The target was an adhesin from Photorhabdus.

Target sequence: MLDQQAAKSNVVIDTNKVNYLFGRVTSGKHNTDRSTQMEQSMRRLGIPTDDKGAQYLMEHLSKVPKTQGNIVQVYTDKFGKYEVRESLLFGPSGKATKLETSFEIMPDGTRRFITTIPKEGKK

Starting minibinder: MNRDVEREYERVLEKYGPRYARRFVRLYRRDLRESGGDDDFWQFMAAQEAVYIVAEEAARRRR

All structures and changes in binding described here were computed, and none was measured.

## Design 1

Aspartate in place of the binder's Glu10, tyrosine in place of Phe41 and alanine in place of Phe44 scored far below the starting design. Glu10, on helix 1, had formed a salt bridge with the target's Lys78, while both phenylalanines, on helix 3, had packed against its Lys17. No reliable pose emerged, and the loss could not be assigned to one mutation.

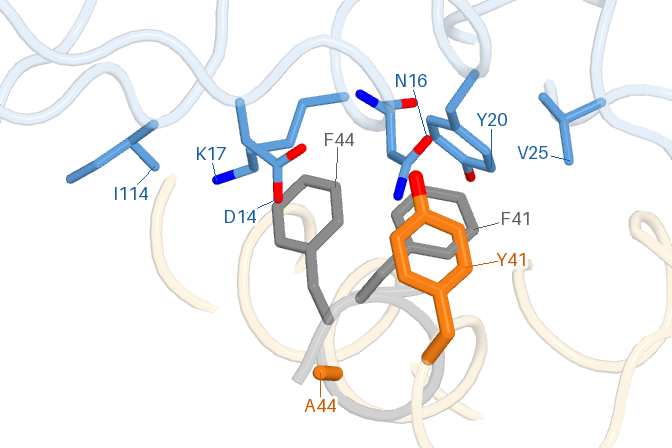
Tyrosine at 41 and alanine at 44 near the target's Asn16, Lys17 and Tyr20, with old side chains gray, new ones orange and target residues blue. These views use one predicted model apiece and draw its polar contacts as dashes; only those that persist from model to model count as bonds in the text.

## Design 2

With serine in place of both Phe41 and Glu49, the modelled interaction got weaker and the pose became uncertain. Glu49 had hydrogen-bonded to the target's backbone at Lys29, His30 and Asn31. Serine was probably too short to reach those groups or to replace the ring at 41.

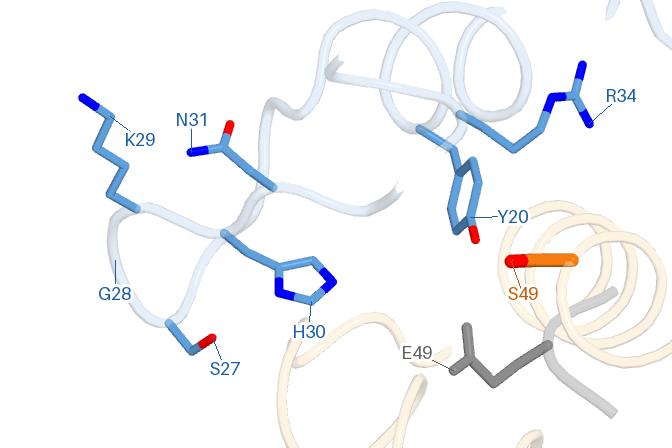
Serine at 49 beside the target's Lys29, His30 and Asn31.

## Design 3

Serine in place of Glu56 made the modelled interaction much weaker. This helix 3 glutamate had packed against and hydrogen-bonded to the target's His30. Shortening it may have removed that support, though the model could not place the variant confidently.

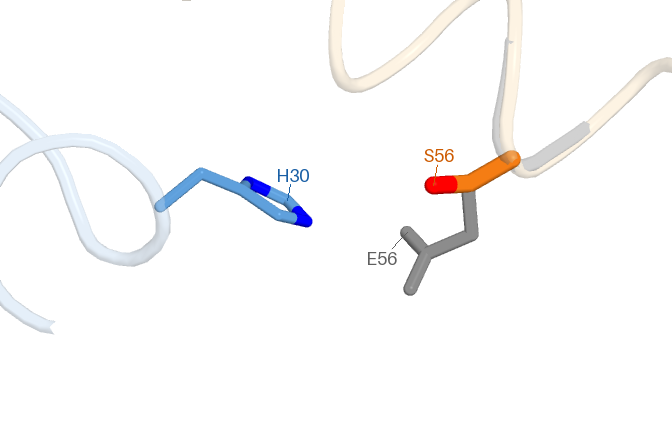
Serine at 56 near the target's His30, overlaid on the earlier design's pose.

## Design 4

Asparagine in place of Phe41 scored far below the starting design, with no dependable pose. The ring had rested on the target's Asn16 and Lys17, and a small polar amide presumably could not supply the same nonpolar surface.

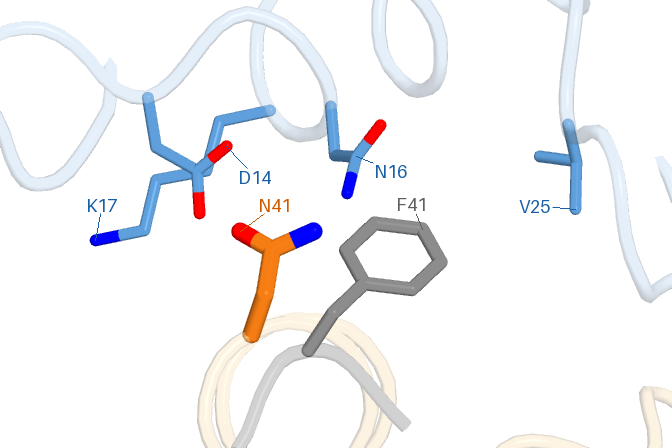
Asparagine at 41 among the target's Asn16, Lys17 and Val25.

## Design 5

Glutamate in place of Arg3 strengthened the modelled interaction, and this became the working design. The arginine had engaged the target's Phe79 and Glu104 but sat near the like charge of its Arg112. Glu3 made no lasting contact, while the binder's Arg11 picked up the target's Asp77, Phe79 and Tyr82. The gain may have come from this rearrangement along helix 1.

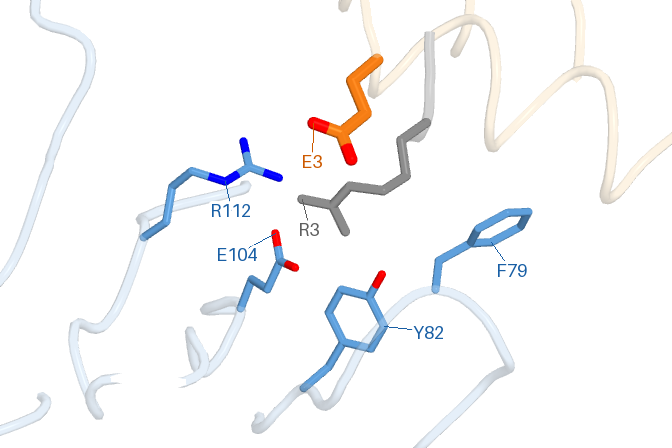
Glutamate at 3 with the target's Phe79, Glu104 and Arg112.

## Design 6

Glutamate in place of Gln48 scored below the working design. The glutamine, on helix 3, had only grazed the target's Asn31, whereas glutamate formed a salt bridge with its Arg34. However, the binder's Glu49 and Glu56 lost hydrogen bonds to the target's His30, and Phe44 left the target's Ile114, which may have outweighed the new charge pair.

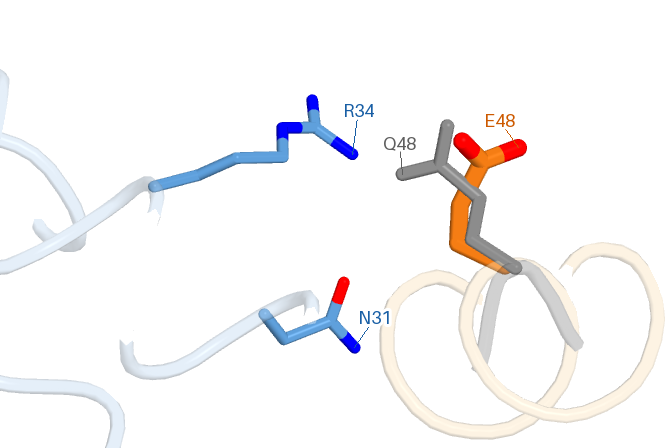
Glutamate at 48 near the target's Asn31 and Arg34.

## Design 7

Histidine in place of Asp4, threonine in place of Asp31 and glutamine in place of Glu49 left the modelled interaction far weaker, with no settled pose. Asp4 had paired with the target's Arg112, and Asp31, on helix 2, had bonded to its Gly28 backbone. Glutamine kept the length of Glu49 but lacked the charge that suits backbone NH groups. Any of these could have mattered.

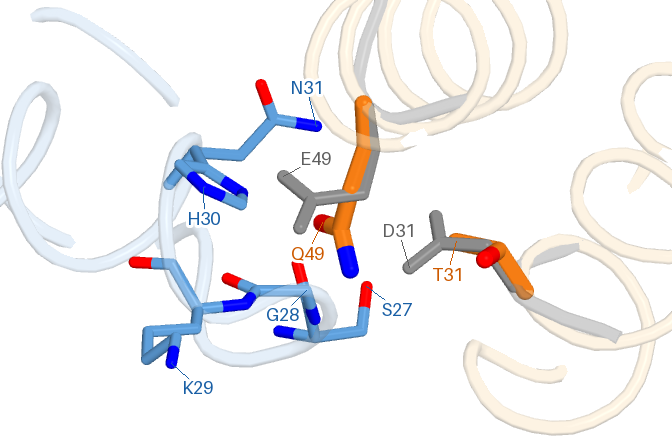
Glutamine at 49 and threonine at 31 along the target's Ser27 to Asn31, overlaid on the earlier design's pose.

## Design 8

Isoleucine in place of Glu10, lysine in place of Glu34 and alanine in place of Ser35 scored below the working design. Position 10 still leaned on the target's Phe79, and the two helix 2 positions still only brushed its Ser27, so the contacts did not explain the decline.

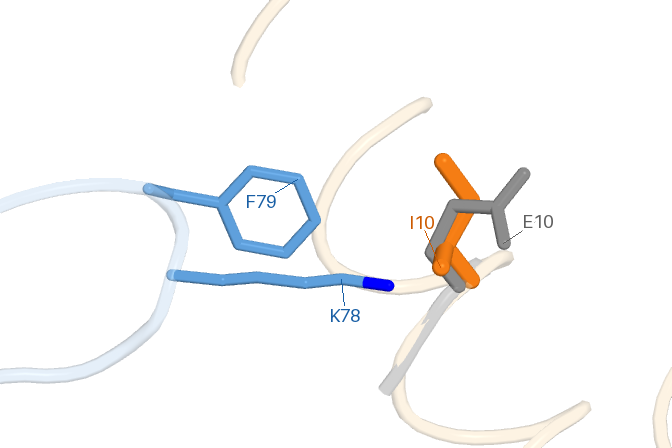
Isoleucine at 10 beside the target's Lys78 and Phe79.

## Design 9

The modelled interaction got much weaker with arginine in place of Glu34 and glutamate in place of Gln48. Both original residues had been marginal, near the target's Ser27 and Asn31 respectively. The drop exceeded that for Glu48 alone, implicating the charge reversal, but no trustworthy pose showed how.

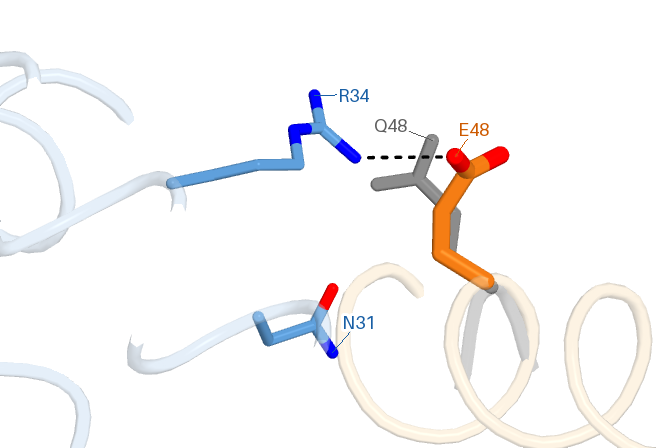
Glutamate at 48 with the target's Asn31 and Arg34.

## Design 10

Valine in place of Ala46 scored far below the working design and left the pose unresolved. The alanine had made only glancing contact with the target's Asn31. A branched side chain may have crowded the site or destabilized helix 3.

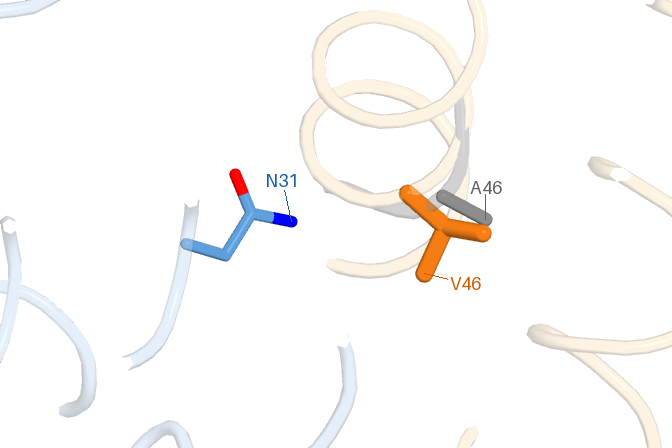
Valine at 46 near the target's Asn31, overlaid on the earlier design's pose.

## Design 11

Asparagine in place of Asp31, threonine in place of Glu49 and histidine in place of Tyr52 greatly weakened the modelled interaction. All three originals had touched the target between Ser27 and Asn31, with Tyr52 lying against His30. Losing the Glu49 backbone bonds was a plausible cause, but the mutations were not separated and the pose was unreliable.

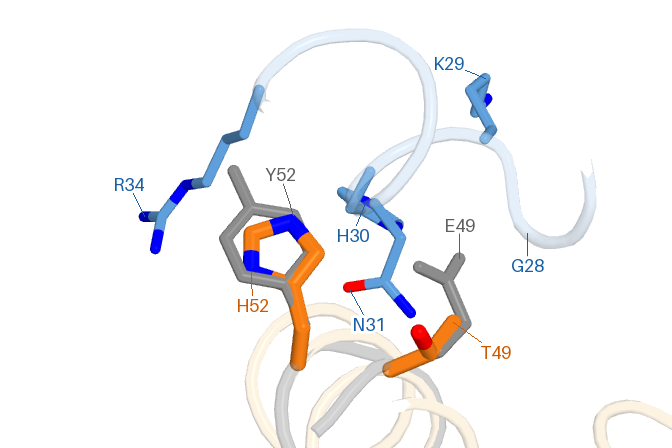
Threonine at 49 and histidine at 52 around the target's His30, overlaid on the earlier design's pose.

## Design 12

Glycine in place of Tyr52 scored far below the working design, with no convincing pose. It removed the ring that had packed on the target's His30 and put a flexible residue into helix 3, either of which might have been costly in this sequence.

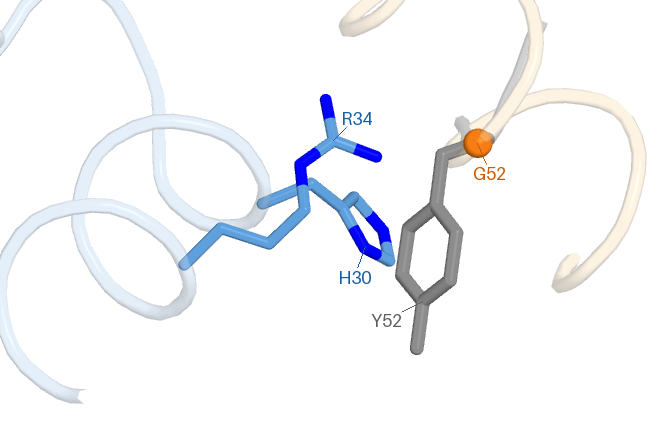
Glycine at 52 near the target's His30 and Arg34.

## Design 13

Lysine in place of Glu3, together with glycine in place of Tyr52, scored above the working design, and both were carried forward. Lys3 bonded to the target's Phe79 backbone and paired with its Glu104, despite lying near Arg112. The binder's Arg7 moved from that Glu104 to Asp77, and the Gly52 backbone hydrogen-bonded to the target's His30.

Since glycine alone had scored so poorly, the lysine made the difference here, perhaps by anchoring helix 1. Whether it would have helped alongside Tyr52 was not tested.

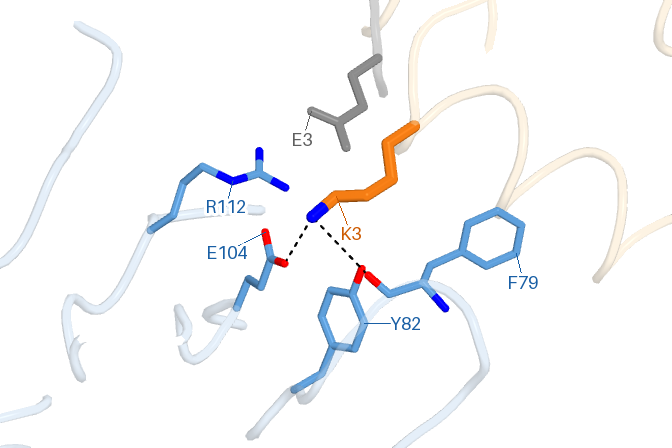
Lysine at 3 with the target's Phe79, Glu104 and Arg112.

## Design 14

With leucine in place of Glu6, the modelled interaction got far weaker. Both side chains packed on the target's Phe79, so the local contacts offered no explanation. Farther away, the binder's Glu49 lost a hydrogen bond to the target's His30 while Glu56 gained packing there, hinting at a shifted fit.

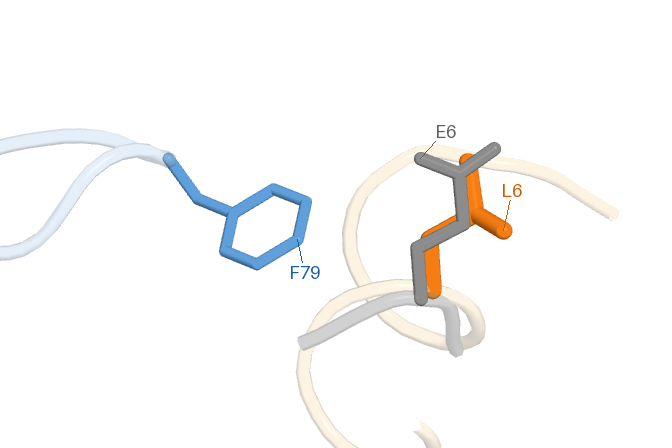
Leucine at 6 beside the target's Phe79.

## Design 15

Tyrosine in place of Phe41, leucine in place of Gly52 and valine in place of Ile53 scored far below the working design. Phe41 had nestled among the target's Asn16, Lys17, Tyr20 and Val25, while positions 52 and 53 had met its His30. An added hydroxyl or a bulky leucine may have fitted poorly, but the pose was too uncertain to tell.

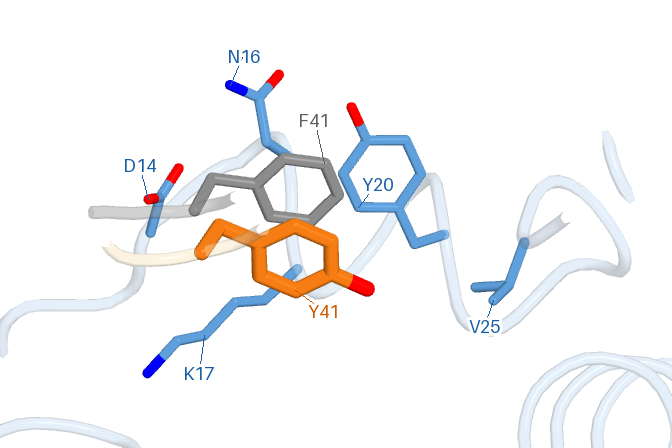
Tyrosine at 41 among the target's Asn16, Lys17, Tyr20 and Val25.

## Design 16

Alanine in place of Glu6, methionine in place of Glu10 and glutamate in place of Gln48 made the modelled interaction much weaker. Ala6 and Met10 still touched the target's Phe79, but the salt bridge to its Lys78 was gone. Position 48 traded hydrogen bonds with the target's Tyr20 and Asn31 for a salt bridge with Arg34. The binder's Phe41 and Trp42 also slipped off the target's Val25, possibly loosening helix 3.

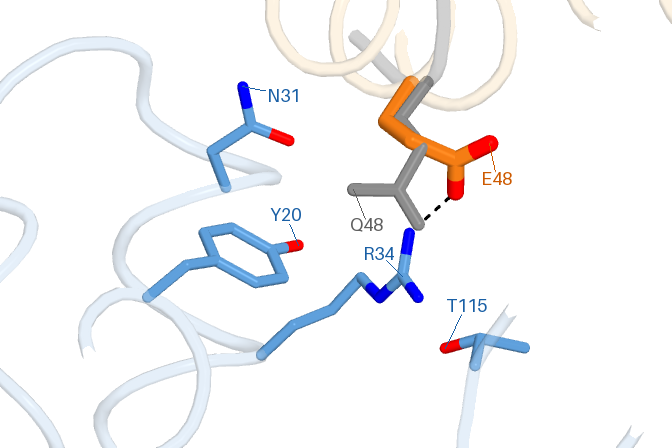
Glutamate at 48 among the target's Tyr20, Asn31 and Arg34.

## Design 17

Methionine in place of Glu10, serine in place of Asp31 and glutamate in place of Gln48 scored above the working design, and all three were kept. Met10 packed on the target's Phe79 but left its Lys78, and Glu48 made a backbone hydrogen bond with its Arg34. Position 31 had no stable contact before or after. The binder's Met45 gained packing on the target's Thr26 and Ser27, although Glu49 lost a bond to His30.

This differed from Design 16 only in keeping Glu6 and carrying Ser31, so one or both accounted for the contrast.

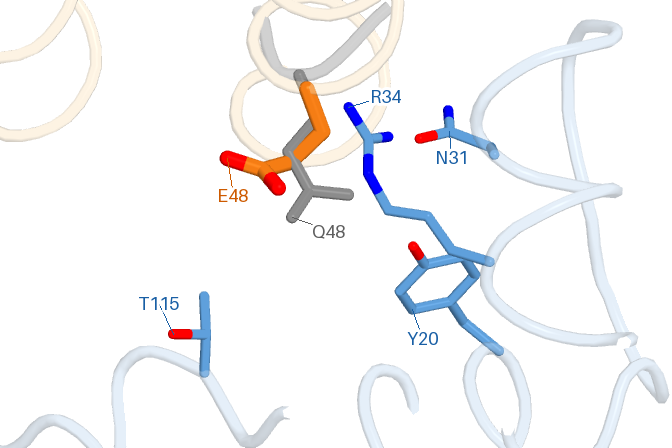
Glutamate at 48 with the target's Tyr20, Asn31 and Arg34.

## Design 18

Leucine in place of Phe44 weakened the modelled interaction sharply, and no clear pose remained. The ring had packed against the target's Lys17, Tyr20 and Thr115. Leucine was hydrophobic too, but probably lacked the broad, flat face that suited this patch.

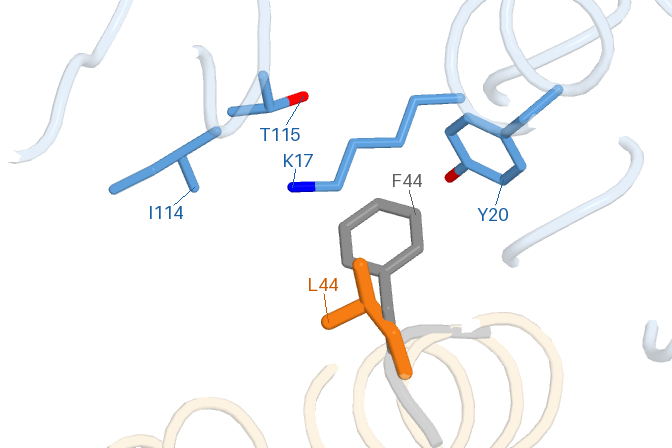
Leucine at 44 near the target's Lys17, Tyr20 and Thr115.

## What the predictions favored

Design 17 was the best overall, scoring far above the start with a confidently predicted interface. It carried Lys3, Met10, Ser31, Glu48 and Gly52.

Final minibinder: MNKDVEREYMRVLEKYGPRYARRFVRLYRRSLRESGGDDDFWQFMAAEEAVGIVAEEAARRRR

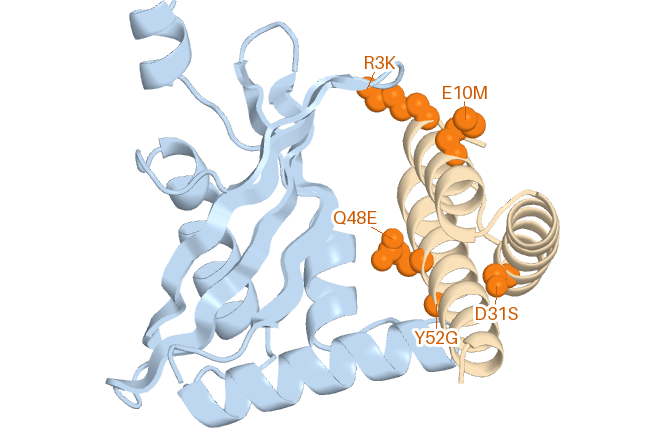
The final complex, with the target pale blue, the binder pale orange and side chains that differ from the start as orange spheres.

On helix 3, the predictions favored phenylalanines at 41 and 44 against the target's Lys17 and Tyr20, with Trp42 and Met45 packing nearby. They also favored a small residue at 46, glutamate at 49 for the target's Lys29 to Asn31 backbone, and glutamate at 56 for its His30.

On helix 1, the best arrangement matched charges, pairing the binder's Lys3, Asp4 and Arg7 with the target's Glu104, Arg112 and Asp77 respectively, while Glu6 and Met10 lay against the target's Phe79.

The changes to avoid were replacing either phenylalanine, Glu49 or Glu56, enlarging Ala46, and making position 6 nonpolar, though the evidence at 49 came only from combined mutations. Glu48 and Gly52 each scored poorly alone and were favored only in particular combinations.